The target is the reductase component of 4-nitrophenol 4-monooxygenase/4-nitrocatechol 2-monooxygenase from Actinomycetes.

Target sequence: MVDEQAFRDLMAGVCAPVTIVTTSADGPHGTTVSAFASLSLRPPMVTVALDRSSGLLARILRTGRFGVNILGSGQAETALAFARRGDRFASVAWYTDQGLPRLAEAPGFLACDLARPVDGGDHLLLLGTVRAVRSRTAAPLVYGNRIFGTHSGFADRPRRPIDDLISACSR

Starting minibinder: GILERIEERVQKLLDKGYKNAPDQDDNVTILYHLEKSIYIDFIKSKESVTVVVIDLDKGFVVSREKYPIQ

This is the structural model for those sequences.
């Protein structure tokens, strides 16, 4: 049996993007998620993993739709606010895009249809088909070693387009 | 009444191994079953309770019923 603390300690050092996953179910709902990845180009798909006990997860299963708000380097406080109970949407500027809550300050946004939930132990892995993409150039918010930061190459140099890497991988 | 019957249904589901997902909205009760991959949402309004059943193996929403509060 794998030691849980050893696993947590290793994964704490693995850098991850920081997102706010959202849905609209009689008002906006959202939760901070770092278990986000691209999955496919044809069709365009992503994955997010949510705890099985998550109220957001239950709402996404009911609505069949979710938004992914990809945070920029200045949004660590937004990430903390959406990771805890309480006043999530009251403290941020947001609006509806493609029927989903979109954070005004987030440099990236994906509007997704839920394609398939997949069992992942204490989580469900949600496969999402991307229906809309919104983006602007910005330094990303990254979480690693239990610290928020950004990629050093983005802080000092022009951002390299990620779509070139995705296209190369899809071939 | 209907609210009492809903409460009895929730308790029976808990007895059958469903878990309560914590939620900030006092008008929403979410039950889920780890092994059966089923979610049941009880959504209370002023005038009704809507019960939504989601079966991950059969499709997302398999039932949506509205019960008026009298």
């Amino acid at each position: 049996m794998v030691d849980e603390q050893a696993f947590r300690d290793l994964m704490a050092g693995v850098c991850a993007p920081v997102t706010i996953v959202t849905t609209s179910a009689d008002g906006p709902h959202g939760t901070t998620v770092s278990a986000f990845a691209s999955l496919s180009l044809r069709p365009p798909m992503v994955t997010v993993a949510l705890d099985r006990s998550s109220g957001l997860l239950a709402r996404i299963l009911r609505t069949g739709r979710f938004g992914v708000n990809i945070l920029g380097s200045g949004q660590a406080e937004t990430a903390l606010a959406f990771a805890r109970r309480g006043d999530r949407f009251a403290s941020v500027a947001w609006y509806t895009d493609q029927g989903l809550p979109r954070l005004a300050e987030a440099p990236g946004f994906l509007a997704c249809d839920l394609a398939r939930p997949v069992d992942g132990g204490d989580h469900l892995l949600l496969l999402g088909t991307v229906r809309a993409v919104r983006s602007r150039t910005a330094a990303p918010l990254v979480y690693g070693n239990r610290i928020f930061g950004t990629h050093s190459g983005f802080a000092d140099r022009p951002r390299r387009p990620i779509d070139d890497l995705i296209s190369a991988c899809s071939r | 009444g209907i609210l009492e019957r809903i409460e009895e249904r929730v308790q029976k589901l808990l007895d059958k191994g469903y878990k309560n997902a914590p939620d900030q909205d006092d008008n929403v009760t979410i039950l889920y079953h780890l092994e059966k991959s089923i979610y049941i949402d009880f959504i209370k309004s002023k005038e009704s309770v809507t019960v939504v059943v989601i079966d991950l193996d059969k499709g997302f929403v398999v039932s949506r019923e509205k019960y008026p509060i009298q």

All structures and binding changes described here came from computer prediction, with nothing measured at the bench.

The first design was D23E+Y32Q. The binder's loop residue Asp23 had formed a salt bridge with target Arg59, and Tyr32, on its first strand, had rested against target Ser53. Predicted binding was essentially unchanged, so the starting sequence remained the current lead. Glu23 paired with target Arg88 and made a backbone hydrogen bond to Arg59, while Gln32 only grazed Arg52 and Ser53. Trading one arginine partner for another may have been an even exchange.

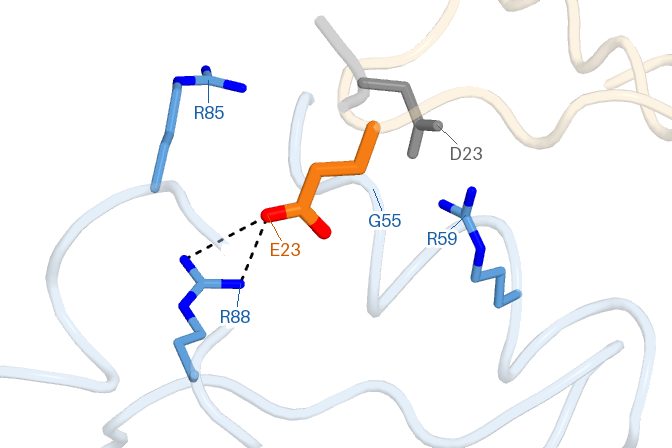
D23E near Gly55, Arg59, Arg85 and Arg88, with the old side chain in gray, the new one in orange and target residues in blue. Each close-up shows one of several predicted models, with close polar atoms joined by dashes; the text goes by what most predictions agree on, which may be fewer bonds.

I54L changed a third-strand residue that had nestled against Leu61 and Arg62 of a target helix. Predicted affinity fell, and the binder could not be placed reliably. Leucine is just as hydrophobic but branches farther from the backbone, so shape, or isoleucine's preference for strands, probably mattered.

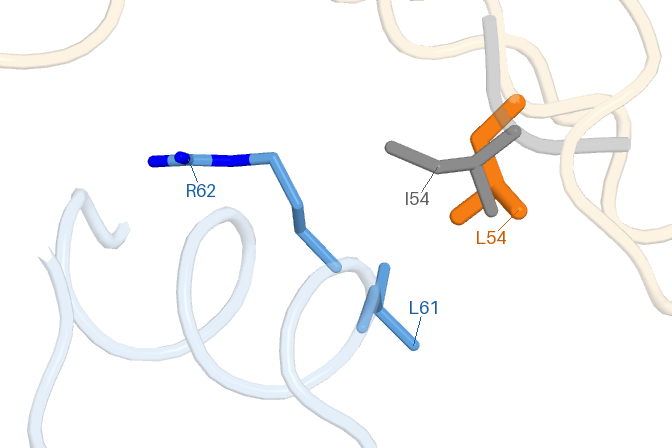
I54L beside target Leu61 and Arg62.

Next came P22D, in a binder loop where proline had only brushed target Ser53, Gly55 and Arg85. The modelled interface improved greatly, and this became the current lead. Asp22 made backbone-to-backbone hydrogen bonds with Ser53 and Gly55, plus a salt bridge with Arg85. Nearby, binder Asp23 settled against Gly55, Gln24 hydrogen-bonded to the backbone of Gly86, and Asp25 paired with Arg59. Removing proline frees a backbone NH, and aspartate suits an arginine-rich surface; both likely helped seat the loop.

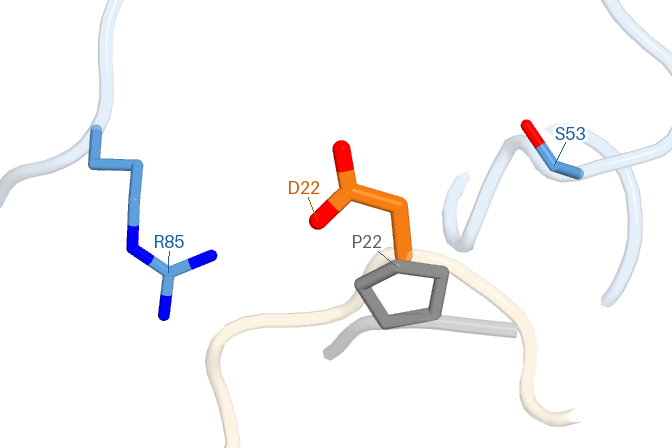
P22D with target Ser53 and Arg85.

D22H+I43Y+V61T replaced that aspartate along with two binder strand residues: Ile43, which had leaned on target Arg62, and Val61, which had skimmed Leu61 and Arg62. Predicted binding was sharply reduced, with no trustworthy binding mode. Losing the charge opposite Arg85 was a plausible cause, though the bulkier Tyr43 or more polar Thr61 could have contributed.

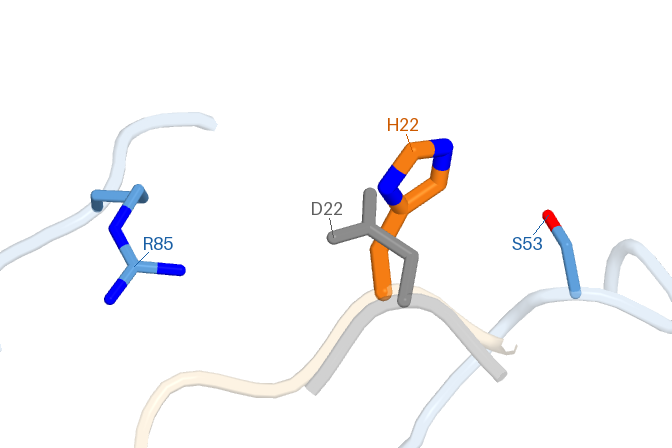
D22H with target Ser53 and Arg85.

In D41Q+R64Y, both binder strand positions faced target Arg62, Asp41 through a salt bridge and Arg64 through a glancing contact. This design was far inferior by the score. Gln41 still hydrogen-bonded to Arg62 and also to the backbone of target Ala58, whereas Tyr64 had no lasting partner. Neutral hydrogen bonds may have been a poor substitute for the charge pair, but neither mutation was tested alone.

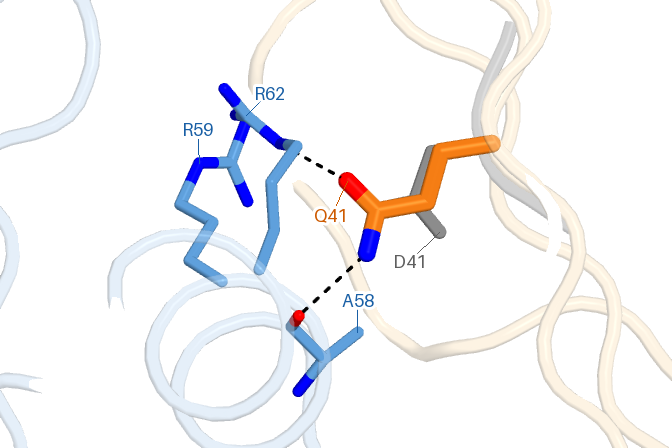
D41Q among target Ala58, Arg59 and Arg62.

A21Y+Q24H+V52D followed. Binder Ala21 had lightly touched target Ser53, Gln24 had lain against Arg85 while bonding to the Gly86 backbone, and Val52, on the third strand, had contacted Arg62. The modelled interface deteriorated badly, leaving the binder's position uncertain. Tyrosine may have crowded the loop, or aspartate may have spoiled a nonpolar contact despite the nearby positive charge.

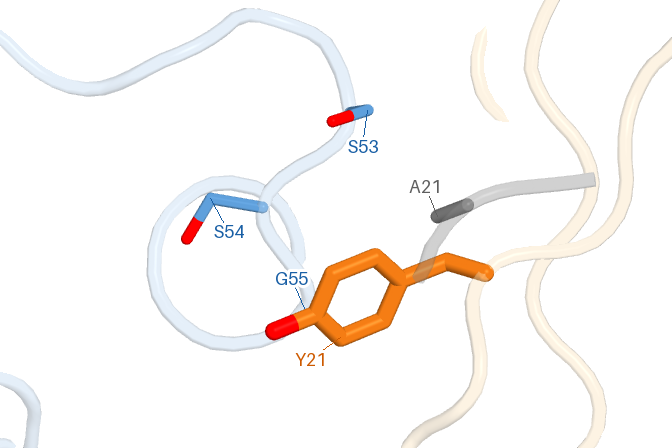
A21Y next to target Ser53, Ser54 and Gly55.

S37R+S48Y altered serines on the binder's second and third strands, neither in regular contact with the target. Predicted affinity rose, and the pair entered the current lead. Arg37 reached target Asp119 to form a salt bridge, which apparently outweighed its closeness to the like-charged target Arg52. Tyr48 stayed off the interface, making the arginine the likelier contributor.

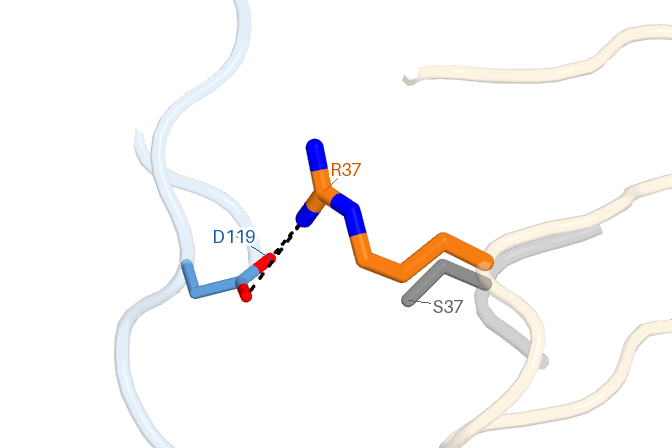
S37R with target Asp119.

Y32W+K36S+S45K combined a change at binder Tyr32, which had sat against target Arg52 and Ser53, with changes at two loop residues lacking stable contacts. It was predicted to boost binding, and all three mutations were carried forward. Trp32 kept the same partners, Ser36 remained unengaged, and Lys45 formed a salt bridge with target Asp26. The binder's acidic loop also shifted: Asp22 engaged Ser53 more closely, Asp23 lost its salt bridge with Arg59, and Gln24 left Arg85. The new charge pair, the broader ring or both could explain the gain.

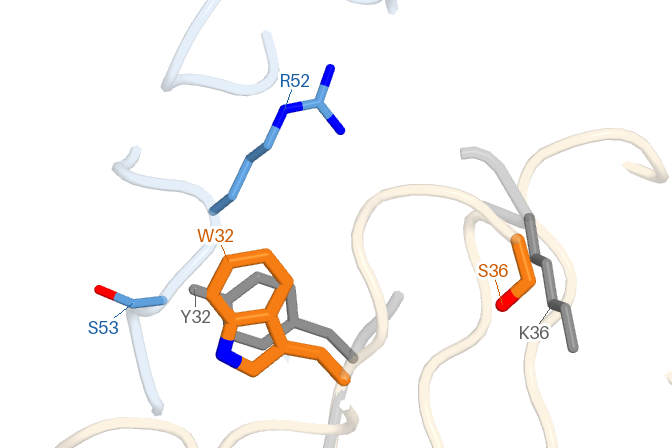
Y32W and K36S, with target Arg52 and Ser53.

A21L+K45R+L56V involved three binder loop residues. Ala21 had skimmed target Ser53 through Gly55, Lys45 had paired with Asp26, and Leu56 had made hydrophobic contacts with Leu61 and Leu124. Predicted binding was reduced. Arg45 preserved the salt bridge and Leu21 pressed against the target loop, but binder Asp22 lost its hold on Ser53. Val56 touched Leu61 and Pro117 while giving up Leu124. The larger residue at 21 may have displaced its neighbour, and valine may have been too short at 56.

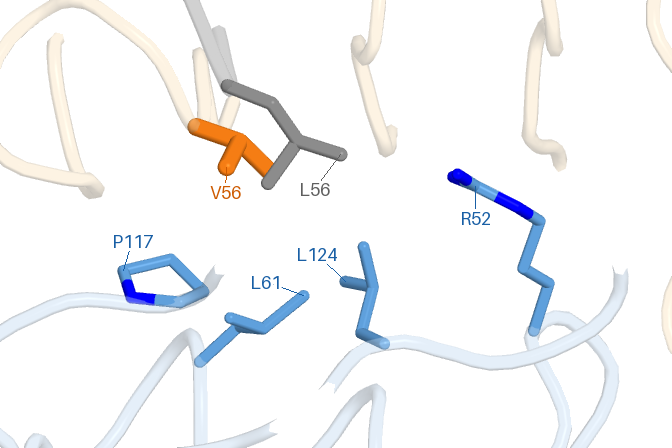
L56V amid target Arg52, Leu61, Pro117 and Leu124.

Y39M was a single mutation on the binder's second strand, where tyrosine had hydrogen-bonded to the backbone of target Arg52 and lain across Ala58 and Leu61. Predicted affinity fell steeply, and no dependable pose emerged. Methionine offers neither a rigid ring nor a hydroxyl, so it presumably could not combine packing with a polar anchor.

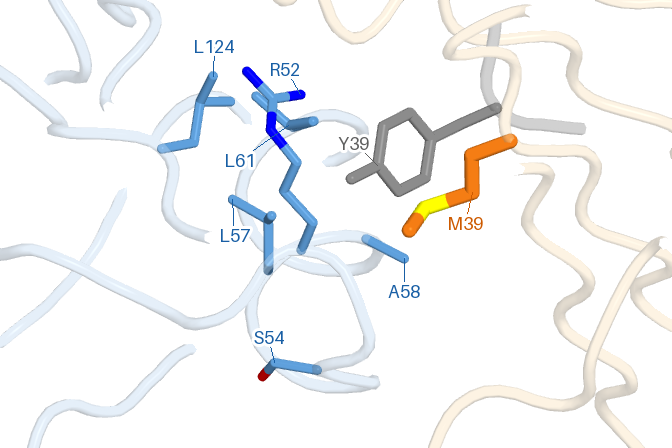
Y39M in a site including target Arg52, Ala58, Leu61 and Leu124.

D25L+I54V+R64H changed the binder's Asp25, a salt-bridge partner of target Arg59; Ile54, seated against Leu61 and Arg62; and Arg64, at the fringe of Arg62. The result was much inferior by the score and could not be docked with confidence. Removing an acid and shrinking a hydrophobic contact were both plausible causes.

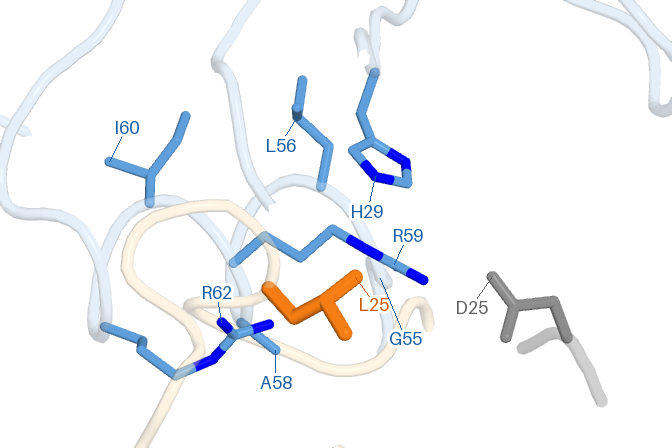
D25L, overlaid on the earlier design's pose, near target Gly55, Ala58, Arg59 and Arg62.

For L34F+K45M+R64Y, the original binder residues were Leu34 against target Arg52, Lys45 paired with Asp26, and Arg64 just reaching Arg62. The modelled interface deteriorated. Phe34 still met Arg52, but Met45 hardly reached Asp26 and Tyr64 made no consistent contact. The missing salt bridge was the most visible explanation, although R64Y had also appeared in an earlier losing design.

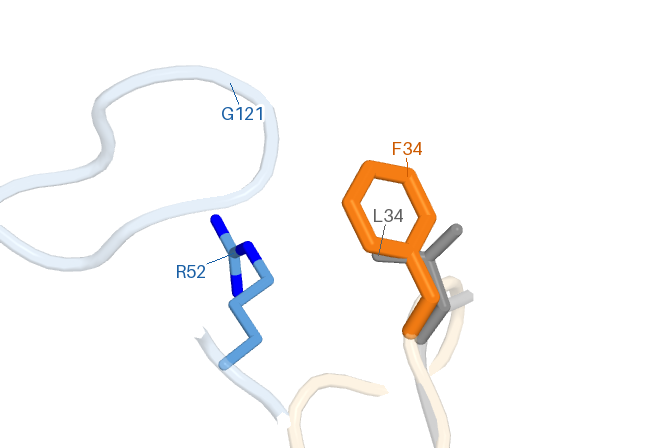
L34F near target Arg52 and Gly121.

Q24D was then tried alone, at a binder loop position that had no persistent contact in the current lead. Predicted binding stayed about level, and the mutation was not kept. Asp24 formed salt bridges with target Arg85 and Arg88 and bonded to the Gly86 backbone. Binder Asp23 regained its salt bridge with Arg59, but Asp22 loosened its contact with Ser53. The loop seemed to redistribute its interactions without a net benefit.

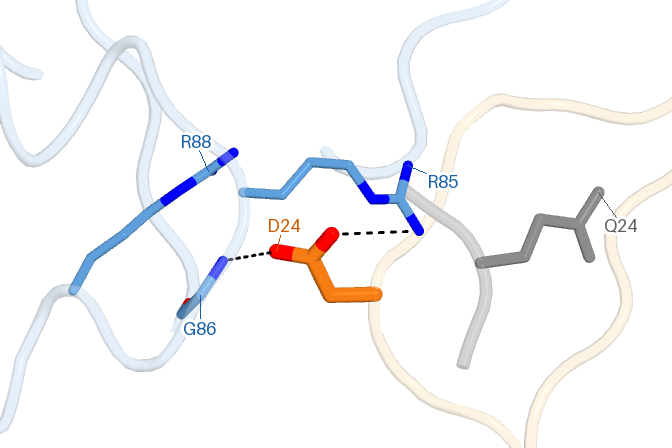
Q24D with target Arg85, Gly86 and Arg88, the old binder overlaid on the new pose.

A21S+R37K+K45L modified the binder's Ala21, lightly touching target Ser53 through Gly55, and the residues bridging to target Asp119 and Asp26, respectively. It was predicted to diminish binding. Ser21 remained marginal and Lys37 kept the Asp119 bridge, but Leu45 lost Asp26 altogether. As with Met45, that suggested a positive charge was useful here.

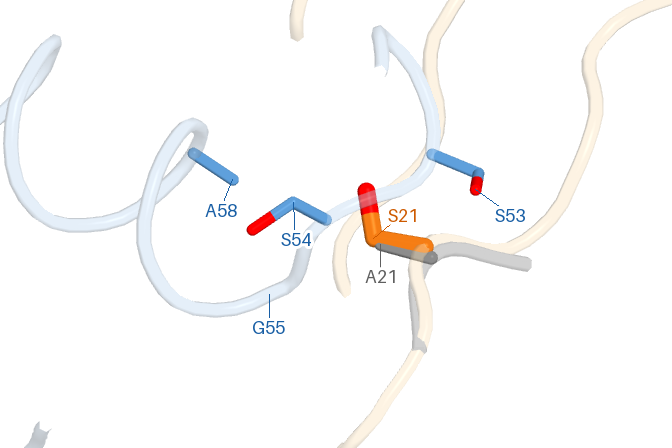
A21S beside target Ser53, Ser54, Gly55 and Ala58.

N20Q+H33S+F60R changed a loop residue and two strand residues of the binder, none steadily touching the target in the current lead, although Phe60 had met Leu114, Arg116 and Pro117 in the starting model. This design was superior by the score and became the current lead. None of the new side chains engaged the target. Elsewhere, binder Ala21 settled against Ser53 and Asp23 recovered its contacts with Gly55 and the Arg59 side chain, while Asp22 lost some contact with Ser53. The contacts did not clearly explain the gain.

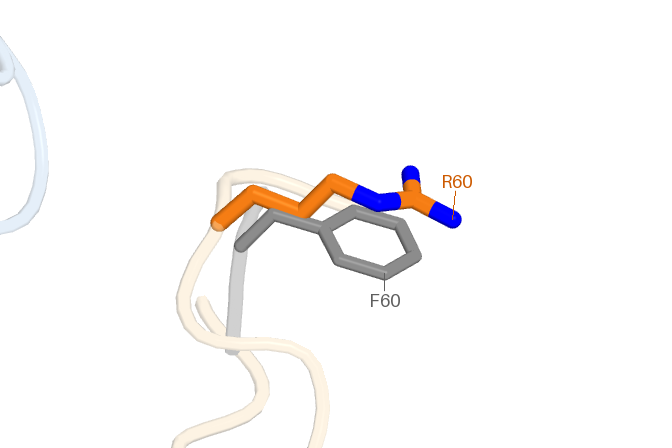
F60R, with no target residue close enough to be drawn.

In I2V+Q24D+E65R, the binder's helical Ile2 and fourth-strand Glu65 had been off the interface, while Gln24 had again lain against target Arg85 and bonded to the Gly86 backbone. Predicted affinity hardly moved, so the current lead stood. Asp24 kept those contacts and added a salt bridge with Arg85, and the other two positions stayed unengaged. Binder Asp23 slipped off Gly55 and Trp32 off Ser53, perhaps cancelling any benefit.

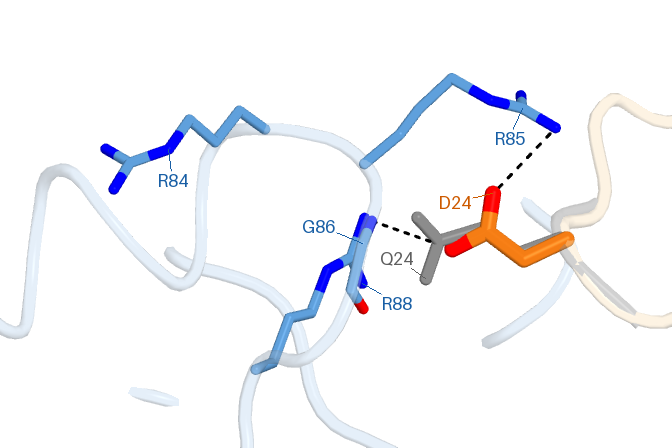
Q24D near target Arg84, Arg85, Gly86 and Arg88.

E8A+Q24D+L34V joined the same Gln24 mutation to changes at binder Glu8, a helix residue without target contacts, and Leu34, which had rested on target Arg52. Predicted binding was effectively unchanged, and none was adopted. Ala8 made no contact, Val34 still reached Arg52, and Asp24 again paired with Arg85 as binder Asp23 left Gly55. Extra negative charge in this already acidic loop appeared to add little.

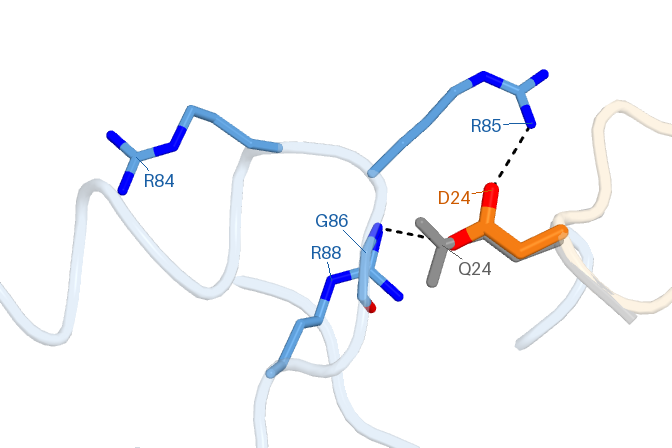
Q24D with target Arg84, Arg85, Gly86 and Arg88.

The best design overall came from the N20Q+H33S+F60R step and also carried P22D, S37R+S48Y and Y32W+K36S+S45K. It was far superior to the start by the score, with a confidently modelled interface.

Final sequence: GILERIEERVQKLLDKGYKQADDQDDNVTILWSLESRIYIDFIKKKEYVTVVVIDLDKGRVVSREKYPIQ

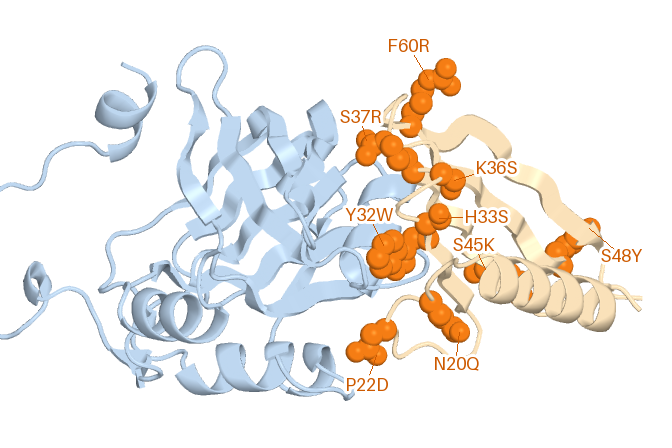
The final complex, with the target in pale blue, the binder in pale orange and side chains that differ from the start as orange spheres.

Taken together, the predictions favored a binder sheet laid against the target's Ala58, Leu61 and Arg62. The clearest requirements there were tyrosine at binder position 39, supplying both a ring and a hydrogen bond to the Arg52 backbone, and isoleucine at 54. Nonpolar residues at 30, 43, 52, 56 and 61 completed the patch, while Trp32 and an aliphatic residue at 34 covered target Arg52 and Ser53.

Around that patch, the predictions favored well-placed opposite charges. Aspartate at binder position 22 gave the largest gain from a single mutation, gripping the target's Ser53 backbone and Arg85. Binder Asp23 and Asp41 faced Arg59 and Arg62, while Arg37 and Lys45 met Asp119 and Asp26, though the evidence for these came from combined mutations.

The changes to avoid, by these predictions, were proline at 22, methionine at 39 and even the conservative leucine at 54. Less certainly, the same went for enlarging Ala21, shortening Leu56, replacing Arg64, or removing the charge at 22, 25, 41 or 45. An additional salt bridge was not enough in itself: Asp24 made one each time it was tried, and predicted binding stayed about the same.